Q: The target is a bacterial acetyltransferase, with this sequence: MRRARESDLTALLALEREFPGDRLSRRSFRHLLARAKADVWVCEEKGALLGNAIVLYRRGTRTARLYSLVVAASARGRGIGQSLVAHAERHAAAAGCEVMHLEVRSDNPGALALYAGRGYAVVGRAHGYYEDGADALRLKKRLARALGSAASTKHGPRYSTGPNAGERRYAHSR

The starting minibinder is: EEKFSEKTEKVIDEIEKIMRELKAALREGGEKRRKRLKKLRKKLKELKKSVDKSPPSEDTAILKAFIKNAERRVDEAIKSRQ

Modelled complex:
């Protein structure tokens, strides 16, 4: 896992083309890569991007938003989505965030299985949220704090079963 | 592309309602807060029983995991300072 660079733009756009509707544009990615309050994480293997996660931070809050999470179709079933979420959560917590929240299609069981297994709770529904009229579920998870109990921090990514069949976009906020 | 059944959607809606009620209960203090939180825990237990009556499936596994996550949040609220 690493931060995305401007040199990744072509590969990031190629990943976006795998998904119908609600695509992030080149301009949007360039903005996100330059934005101090955004993290763009990539999973790279042998020069190929297997997936990415975009996290937004809002001034004046301890809340991070998992804005987008995508995994290449060729990399599905390898736990890439799980690893990207774990990485994003760890870095948001290190940045002082107490909560991660996201929107995800209510008709995407693979994504819902991922987040349910990672301890996200359903906290809302937005009807007709996506371009095609699909609803979103609003999910939240309390992040482990860096503040000390004597016992520790919890380390390492937590894995559940990897993404299943279905749509490969696992988060998309507006 | 697989969609949740109508039954699955109704369970998710009930979980969402319980979490809204949790947020409201957290604005209370003392005995009122504890009573409301214990009622929510009971609602989640009944919802879990309803899901357990269905044959095991991907849907029921997802629902059980979301219910467990909601139960954890209610239990944390019961244990926290008022």
């Amino acid at each position: 896992m690493r931060r995305a660079r401007e040199s990744d733009l072509t590969a990031l756009l190629a990943l976006e083309r795998e998904f119908p509707g609600d695509r992030l544009s080149r301009r949007s990615f360039r903005h996100l890569l330059a934005r101090a309050k955004a993290d763009v994480w990539v999973c790279e293997e042998k020069g190929a991007l297997l997936g990415n996660a975009i996290v937004l931070y809002r001034r004046g809050t301890r809340t991070a938003r998992l804005y987008s999470l995508v995994v290449a179709a060729s990399a599905r079933g390898r736990g890439i989505g799980q690893s990207l979420v774990a990485h994003a959560e760890r870095h948001a917590a290190a940045a002082g965030c107490e909560v991660m929240h996201l929107e995800v299609r209510s008709d995407n069981p693979g994504a819902l299985a991922l987040y349910a297994g990672r301890g996200y709770a359903v906290v809302g529904r937005a009807h007709g949220y996506y371009e095609d009229g699909a609803d979103a579920l609003r999910l939240k998870k309390r992040l482990a704090r860096a503040l000390g109990s004597a016992a520790s921090t919890k380390h390492g990514p937590r894995y559940s079963t990897g993404p299943n069949a279905g749509e490969r976009r696992y988060a998309h906020s507006r | 592309e697989e969609k949740f059944s109508e039954k699955t959607e109704k369970v998710i809606d009930e979980i969402e309602k319980i979490m809204r009620e949790l947020k409201a209960a957290l604005r209370e203090g003392g005995e009122k807060r504890r009573k409301r939180l214990k009622k929510l825990r009971k609602k989640l237990k009944e919802l879990k029983k309803s899901v357990d009556k269905s044959p095991p499936s991907e849907d029921t596994a997802i629902l059980k995991a979301f219910i467990k996550n909601a139960e954890r949040r209610v239990d944390e609220a019961i244990k926290s300072r008022q």

All structures and binding effects here come from computation, so each is a prediction rather than a measurement.

The binder's E2, in a loop, only grazes the target's D107 and P109. Is predicted binding worse or better with E2->G?

A: Worse. The model finds no reliable placement for this variant, and the loss of such faint contacts does not explain why. The starting design remains the template, meaning the best design so far.

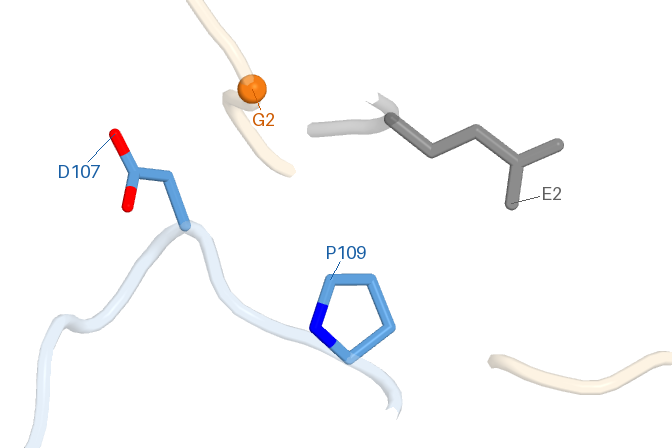
E2->G overlaid on the earlier pose near D107 and P109, with the old side chain gray, the new one orange and target residues blue. Only one of the repeated predictions is pictured each time, with dashes for its possible hydrogen bonds; some don't hold up in repeat predictions, and the text doesn't count them.

Q: M19, in the binder's first helix, rests against the target's V123. Would the M19->S variant be expected to bind better or worse than the template?

A: Better, and it becomes the template. S19 still touches V123 and adds a hydrogen bond to the backbone of the target's V122. A small hydroxyl probably suits this exposed strand backbone, though contacts also shift elsewhere.

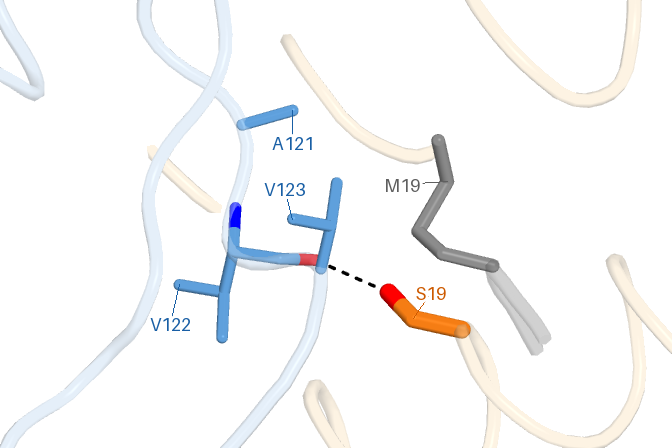
M19->S beside the target's A121, V122 and V123.

Q: The binder's D13, also in the first helix, forms a salt bridge with the target's R125. Does the D13->E variant outperform the template in predicted binding?

A: No, they perform alike, and the template stays. E13 hardly reaches R125, but the binder's E9 picks up a salt bridge to it, which may compensate.

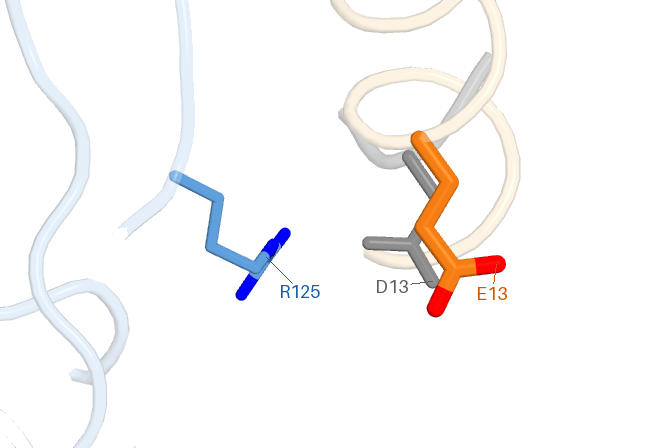
D13->E with the target's R125.

Q: In the template, the binder's E9 just brushes the target's S106. Is computed binding lower or higher after E9->N?

A: Higher, so N9 is carried forward. The neutral amide sits at the edge of the target's R125. No firm contact appears and some are lost elsewhere, leaving the gain unexplained.

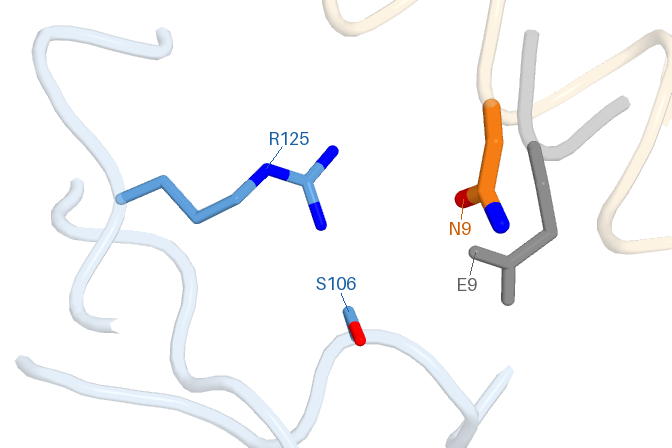
E9->N with the target's S106 and R125.

Q: The binder's E16 lies against the target's G124 and hydrogen-bonds to the backbone of R125. Is predicted binding worse or better with E16->A?

A: Better, and the mutation joins the template. A16 gives up that hydrogen bond but stays against G124, while the binder's N9 now hydrogen-bonds to R125 and S19 regains contact with V123. A short side chain may let the helix settle against the strand.

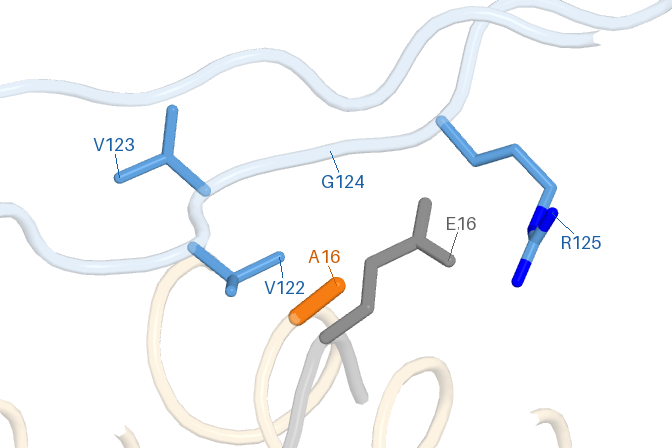
E16->A along the target's V122, V123, G124 and R125.

Q: In the binder, K3 skims the target's D107, I12 leans on L137, and D13 pairs with R125. Would a variant with K3->L, I12->M and D13->E be expected to bind better or worse than the template?

A: Far worse, so none is kept. L3 contacts D107 and M12 still meets L137, but R125 loses both the salt bridge from position 13 and the hydrogen bond from N9. With E9 gone, the earlier backup for D13->E is missing. That is a plausible cause, though the mutations cannot be separated.

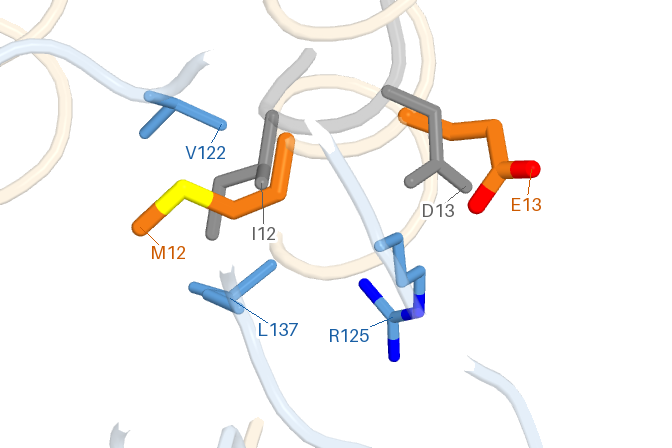
I12->M and D13->E with the target's V122, R125 and L137.

Q: The binder's K10, in the first helix, has no consistent contact with the target. Does the K10->R variant outperform the template in the predictions?

A: No, they come out level, and K10 stays. R10 keeps the charge and likewise makes no lasting contact. A distant salt bridge appears between the binder's E76 and the target's R142, without evident benefit.

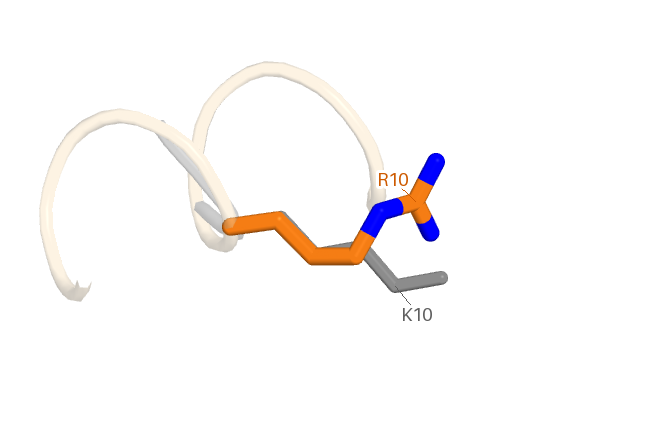
K10->R, with the old binder overlaid on the new pose and no target residue near enough to draw.

Q: The binder's D13 still holds its salt bridge to the target's R125. Is modelled binding lower or higher after D13->L?

A: Much lower, and the template is unchanged. Leucine lies against R125 but cannot pair with its charge, and N9's hydrogen bond goes too. This suggests that the arginine needs a charged partner more than a hydrophobic neighbor.

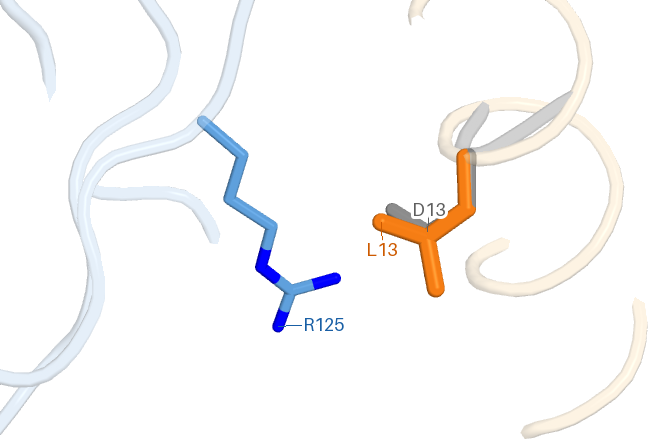
D13->L by the target's R125, with the old binder overlaid on the new pose.

Q: The binder's K3 is barely within reach of the target's D107, S19 bonds to the V122 backbone and touches V123, and E76, in the third helix, grazes R142. Is predicted binding worse or better with K3->R, S19->I and E76->K together?

A: Neither; it is about the same, so the template stands. R3 remains marginal, K76 makes no regular contact, and I19 trades the hydrogen bond for packing against A121. The binder's I12 and I15 now meet V122, and R20 bonds to the V123 backbone. These gains may offset the losses, so S19 does not look indispensable.

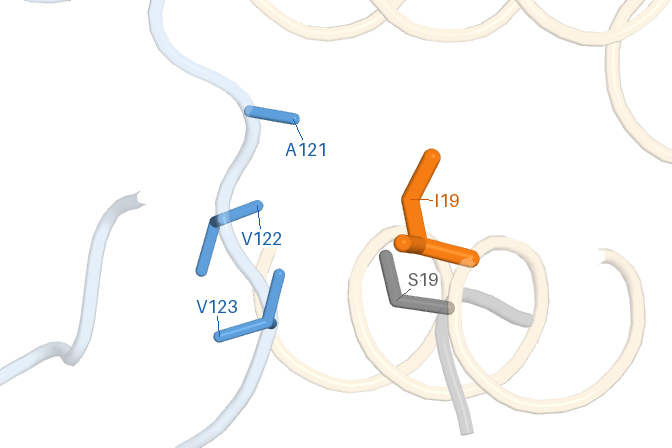
S19->I beside the target's A121, V122 and V123.

Q: In the binder's first helix, F4 sits against the target's P109 and L112, and I15 brushes V122. In the third, R73 rests on A121. Would a variant with F4->P, I15->V and R73->N be expected to bind better or worse than the template?

A: Better, and all three enter the template. P4 makes no lasting contact, and V15 and N73 touch only lightly. Elsewhere, the binder's I12 gains V122, I62 gains L112, and R20 hydrogen-bonds to the V123 backbone. Smaller side chains may let the helices seat more snugly, but no single mutation can be credited.

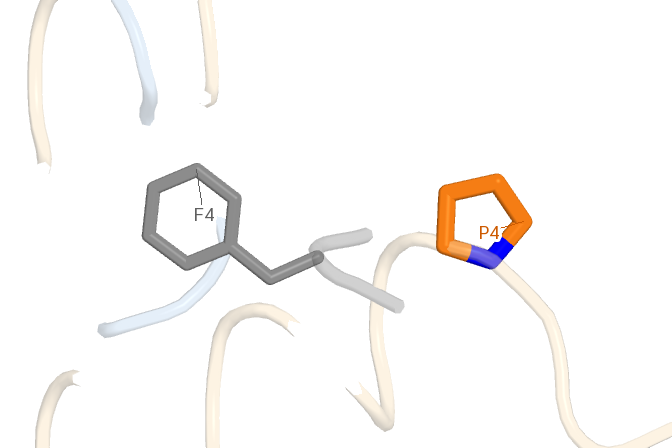
F4->P, with the old binder overlaid on the new pose and no target residue near enough to draw.

Q: In the binder's third helix, E58 skims the target's P109, T161 and G162, I62 nestles against P109, L112 and A113, and N73 brushes A121. Does a variant with E58->I, I62->L and N73->M outperform the template in predicted binding?

A: No, it underperforms and is dropped. I58 loses touch, M73 stays marginal, and L62 keeps only L112. The binder's F66 also loses Y120, and E76 its salt bridge to R142. Isoleucine's shape may fit this patch of target helix better, though the other mutations could contribute.

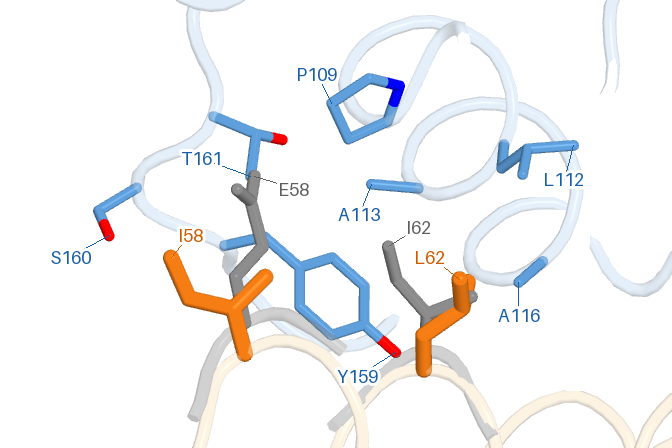
I62->L and E58->I near the target's P109, L112, A113 and T161.

Q: In this template too, the binder's D13 pairs with the target's R125. Is computed binding lower or higher after D13->H?

A: Much lower, so D13 stays. The binder adopts a different pose, with H13 faintly touching the target's Y120 and A121. Histidine offers no negative charge, and the shift suggests that the salt bridge helps position the whole binder.

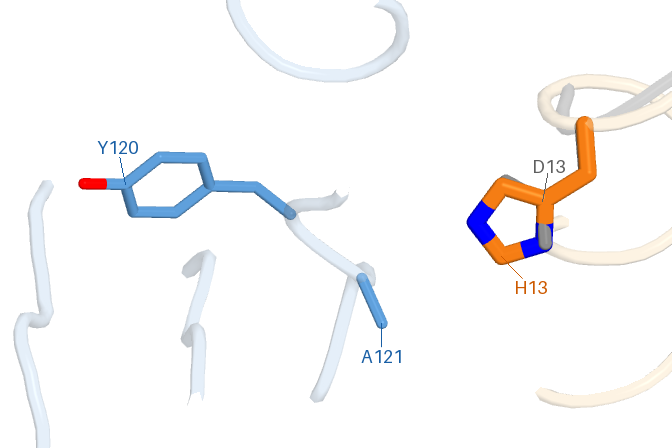
D13->H near the target's Y120 and A121, with the old binder overlaid on the new pose.

Q: The binder's V15 makes only glancing contact with the target's V122. Is predicted binding worse or better with V15->L?

A: Neither; it is essentially unchanged, and V15 remains. The longer leucine reaches V122, but the binder's A16 loses its contact there and R20 loses its bond to V123. The effects may cancel.

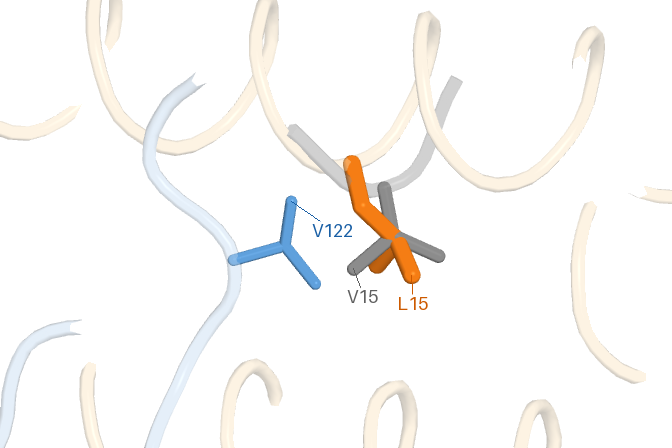
V15->L with the target's V122.

Q: The binder's I12 lies against the target's V122 and L137. Would the I12->F variant be expected to bind better or worse than the template?

A: About the same, so I12 is retained. F12 touches the same residues, while the binder's A65 loses contact with A116. This hydrophobic spot seems to accept a ring without rewarding it.

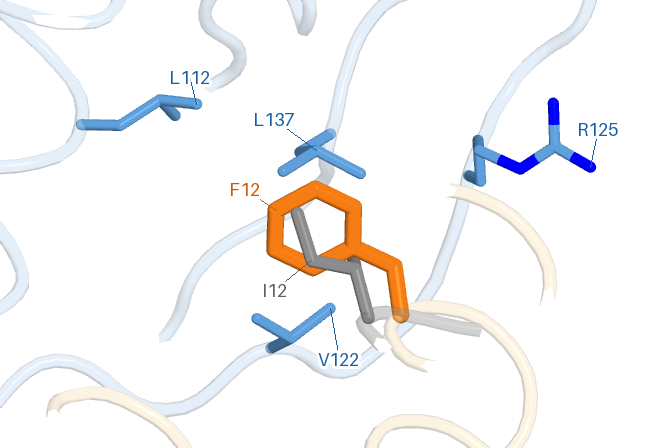
I12->F among the target's L112, V122, R125 and L137.

Q: The binder's E2 now has no regular contact with the target. Does the E2->G variant outperform this template in the predictions?

A: No, they are comparable, and the template holds. G2 grazes the target's D107, and the binder's P4 meets S106 and D107. The same mutation hurt the starting design, so its effect apparently depends on the surrounding sequence.

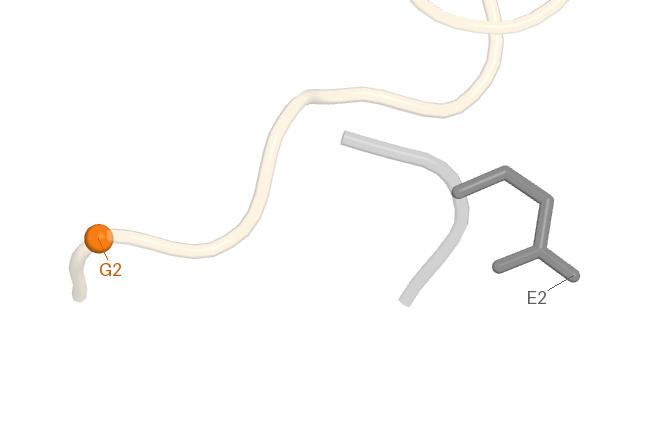
E2->G, with the old binder overlaid on the new pose and no target residue near enough to draw.

Q: The binder's R20 bonds to the backbone of the target's V123, E58 skims P109, T161 and G162, and I62 sits against P109, L112 and A113. Is modelled binding lower or higher after R20->H, E58->D and I62->A?

A: Lower, and none is adopted. H20 preserves the hydrogen bond, D58 loses touch, and A62 only brushes A113 and A116. Lost hydrophobic packing at position 62 is the likeliest cause, but this variant does not isolate it.

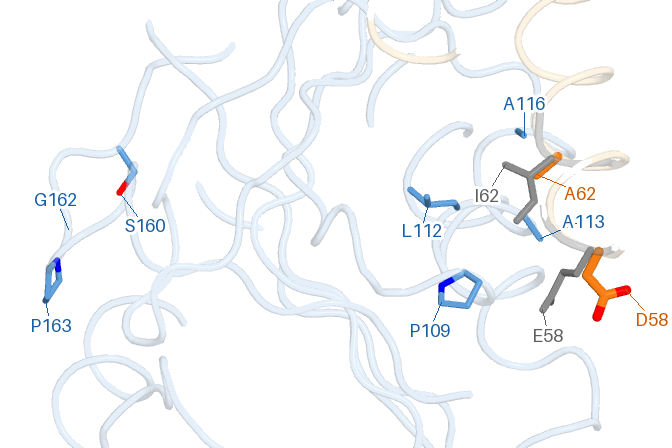
I62->A and E58->D near the target's P109, L112, A113 and A116.

Q: The binder's A61, in the third helix, makes no sustained contact with the target. Is predicted binding worse or better with A61->T?

A: Neither; it is about level, and A61 stays. Threonine also finds no partner, which probably explains the lack of effect.

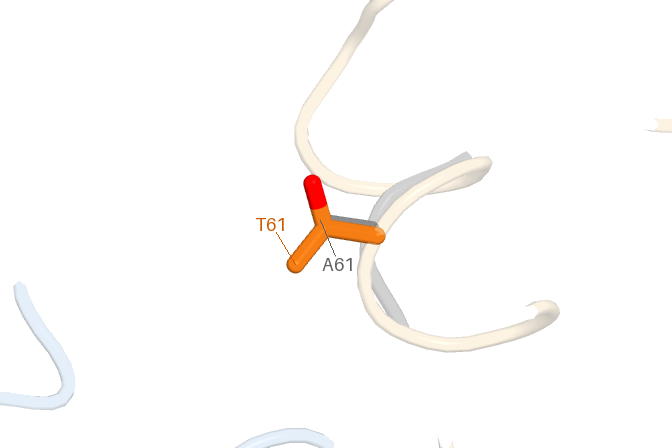
A61->T, with no target residue near enough to draw.

Q: Which design is best overall?

A: The template carrying F4->P, E9->N, I15->V, E16->A, M19->S and R73->N. It is predicted to bind far better than the starting design, and its interface is modelled with confidence.

Its sequence is: EEKPSEKTNKVIDEVAKISRELKAALREGGEKRRKRLKKLRKKLKELKKSVDKSPPSEDTAILKAFIKNAERNVDEAIKSRQ

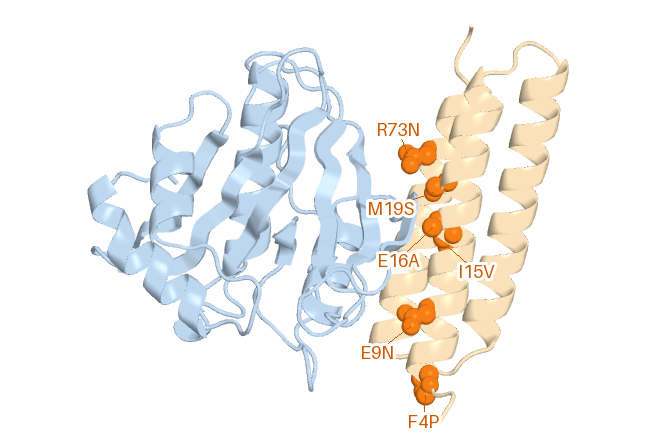
The final complex, with the target pale blue, the binder pale orange and side chains that differ from the start shown as orange spheres.

Q: What does this target want from a binder?

A: The predictions favor a first helix lying along the target's V122 to R125 strand. The clearest preference is for aspartate at binder position 13, paired with R125 and supported by a hydrogen bond from N9. Position 12 suits a hydrophobic side chain, isoleucine or phenylalanine, against V122 and L137. Small residues do well at 16 and 19, with S19 and R20 bonding to the strand's backbone.

In the binder's third helix, the predictions favor keeping I62 against the target's P109, L112 and A113, although it is only ever changed alongside position 58 and another site. A65 meets A116, F66 fills the hydrophobic patch around L112, Y120, V122 and L139, and N69 bonds to the backbones of A116 and Y120, but none of these three is varied. E76 pairs with R142, yet seems less critical.

The models argue against removing the negative charge at 13 and, more tentatively, against lengthening that side chain without a second acid nearby or shrinking or reshaping I62. Extra bulk at 12 or 15, and conservative changes at 10 or 61, bring no predicted gain.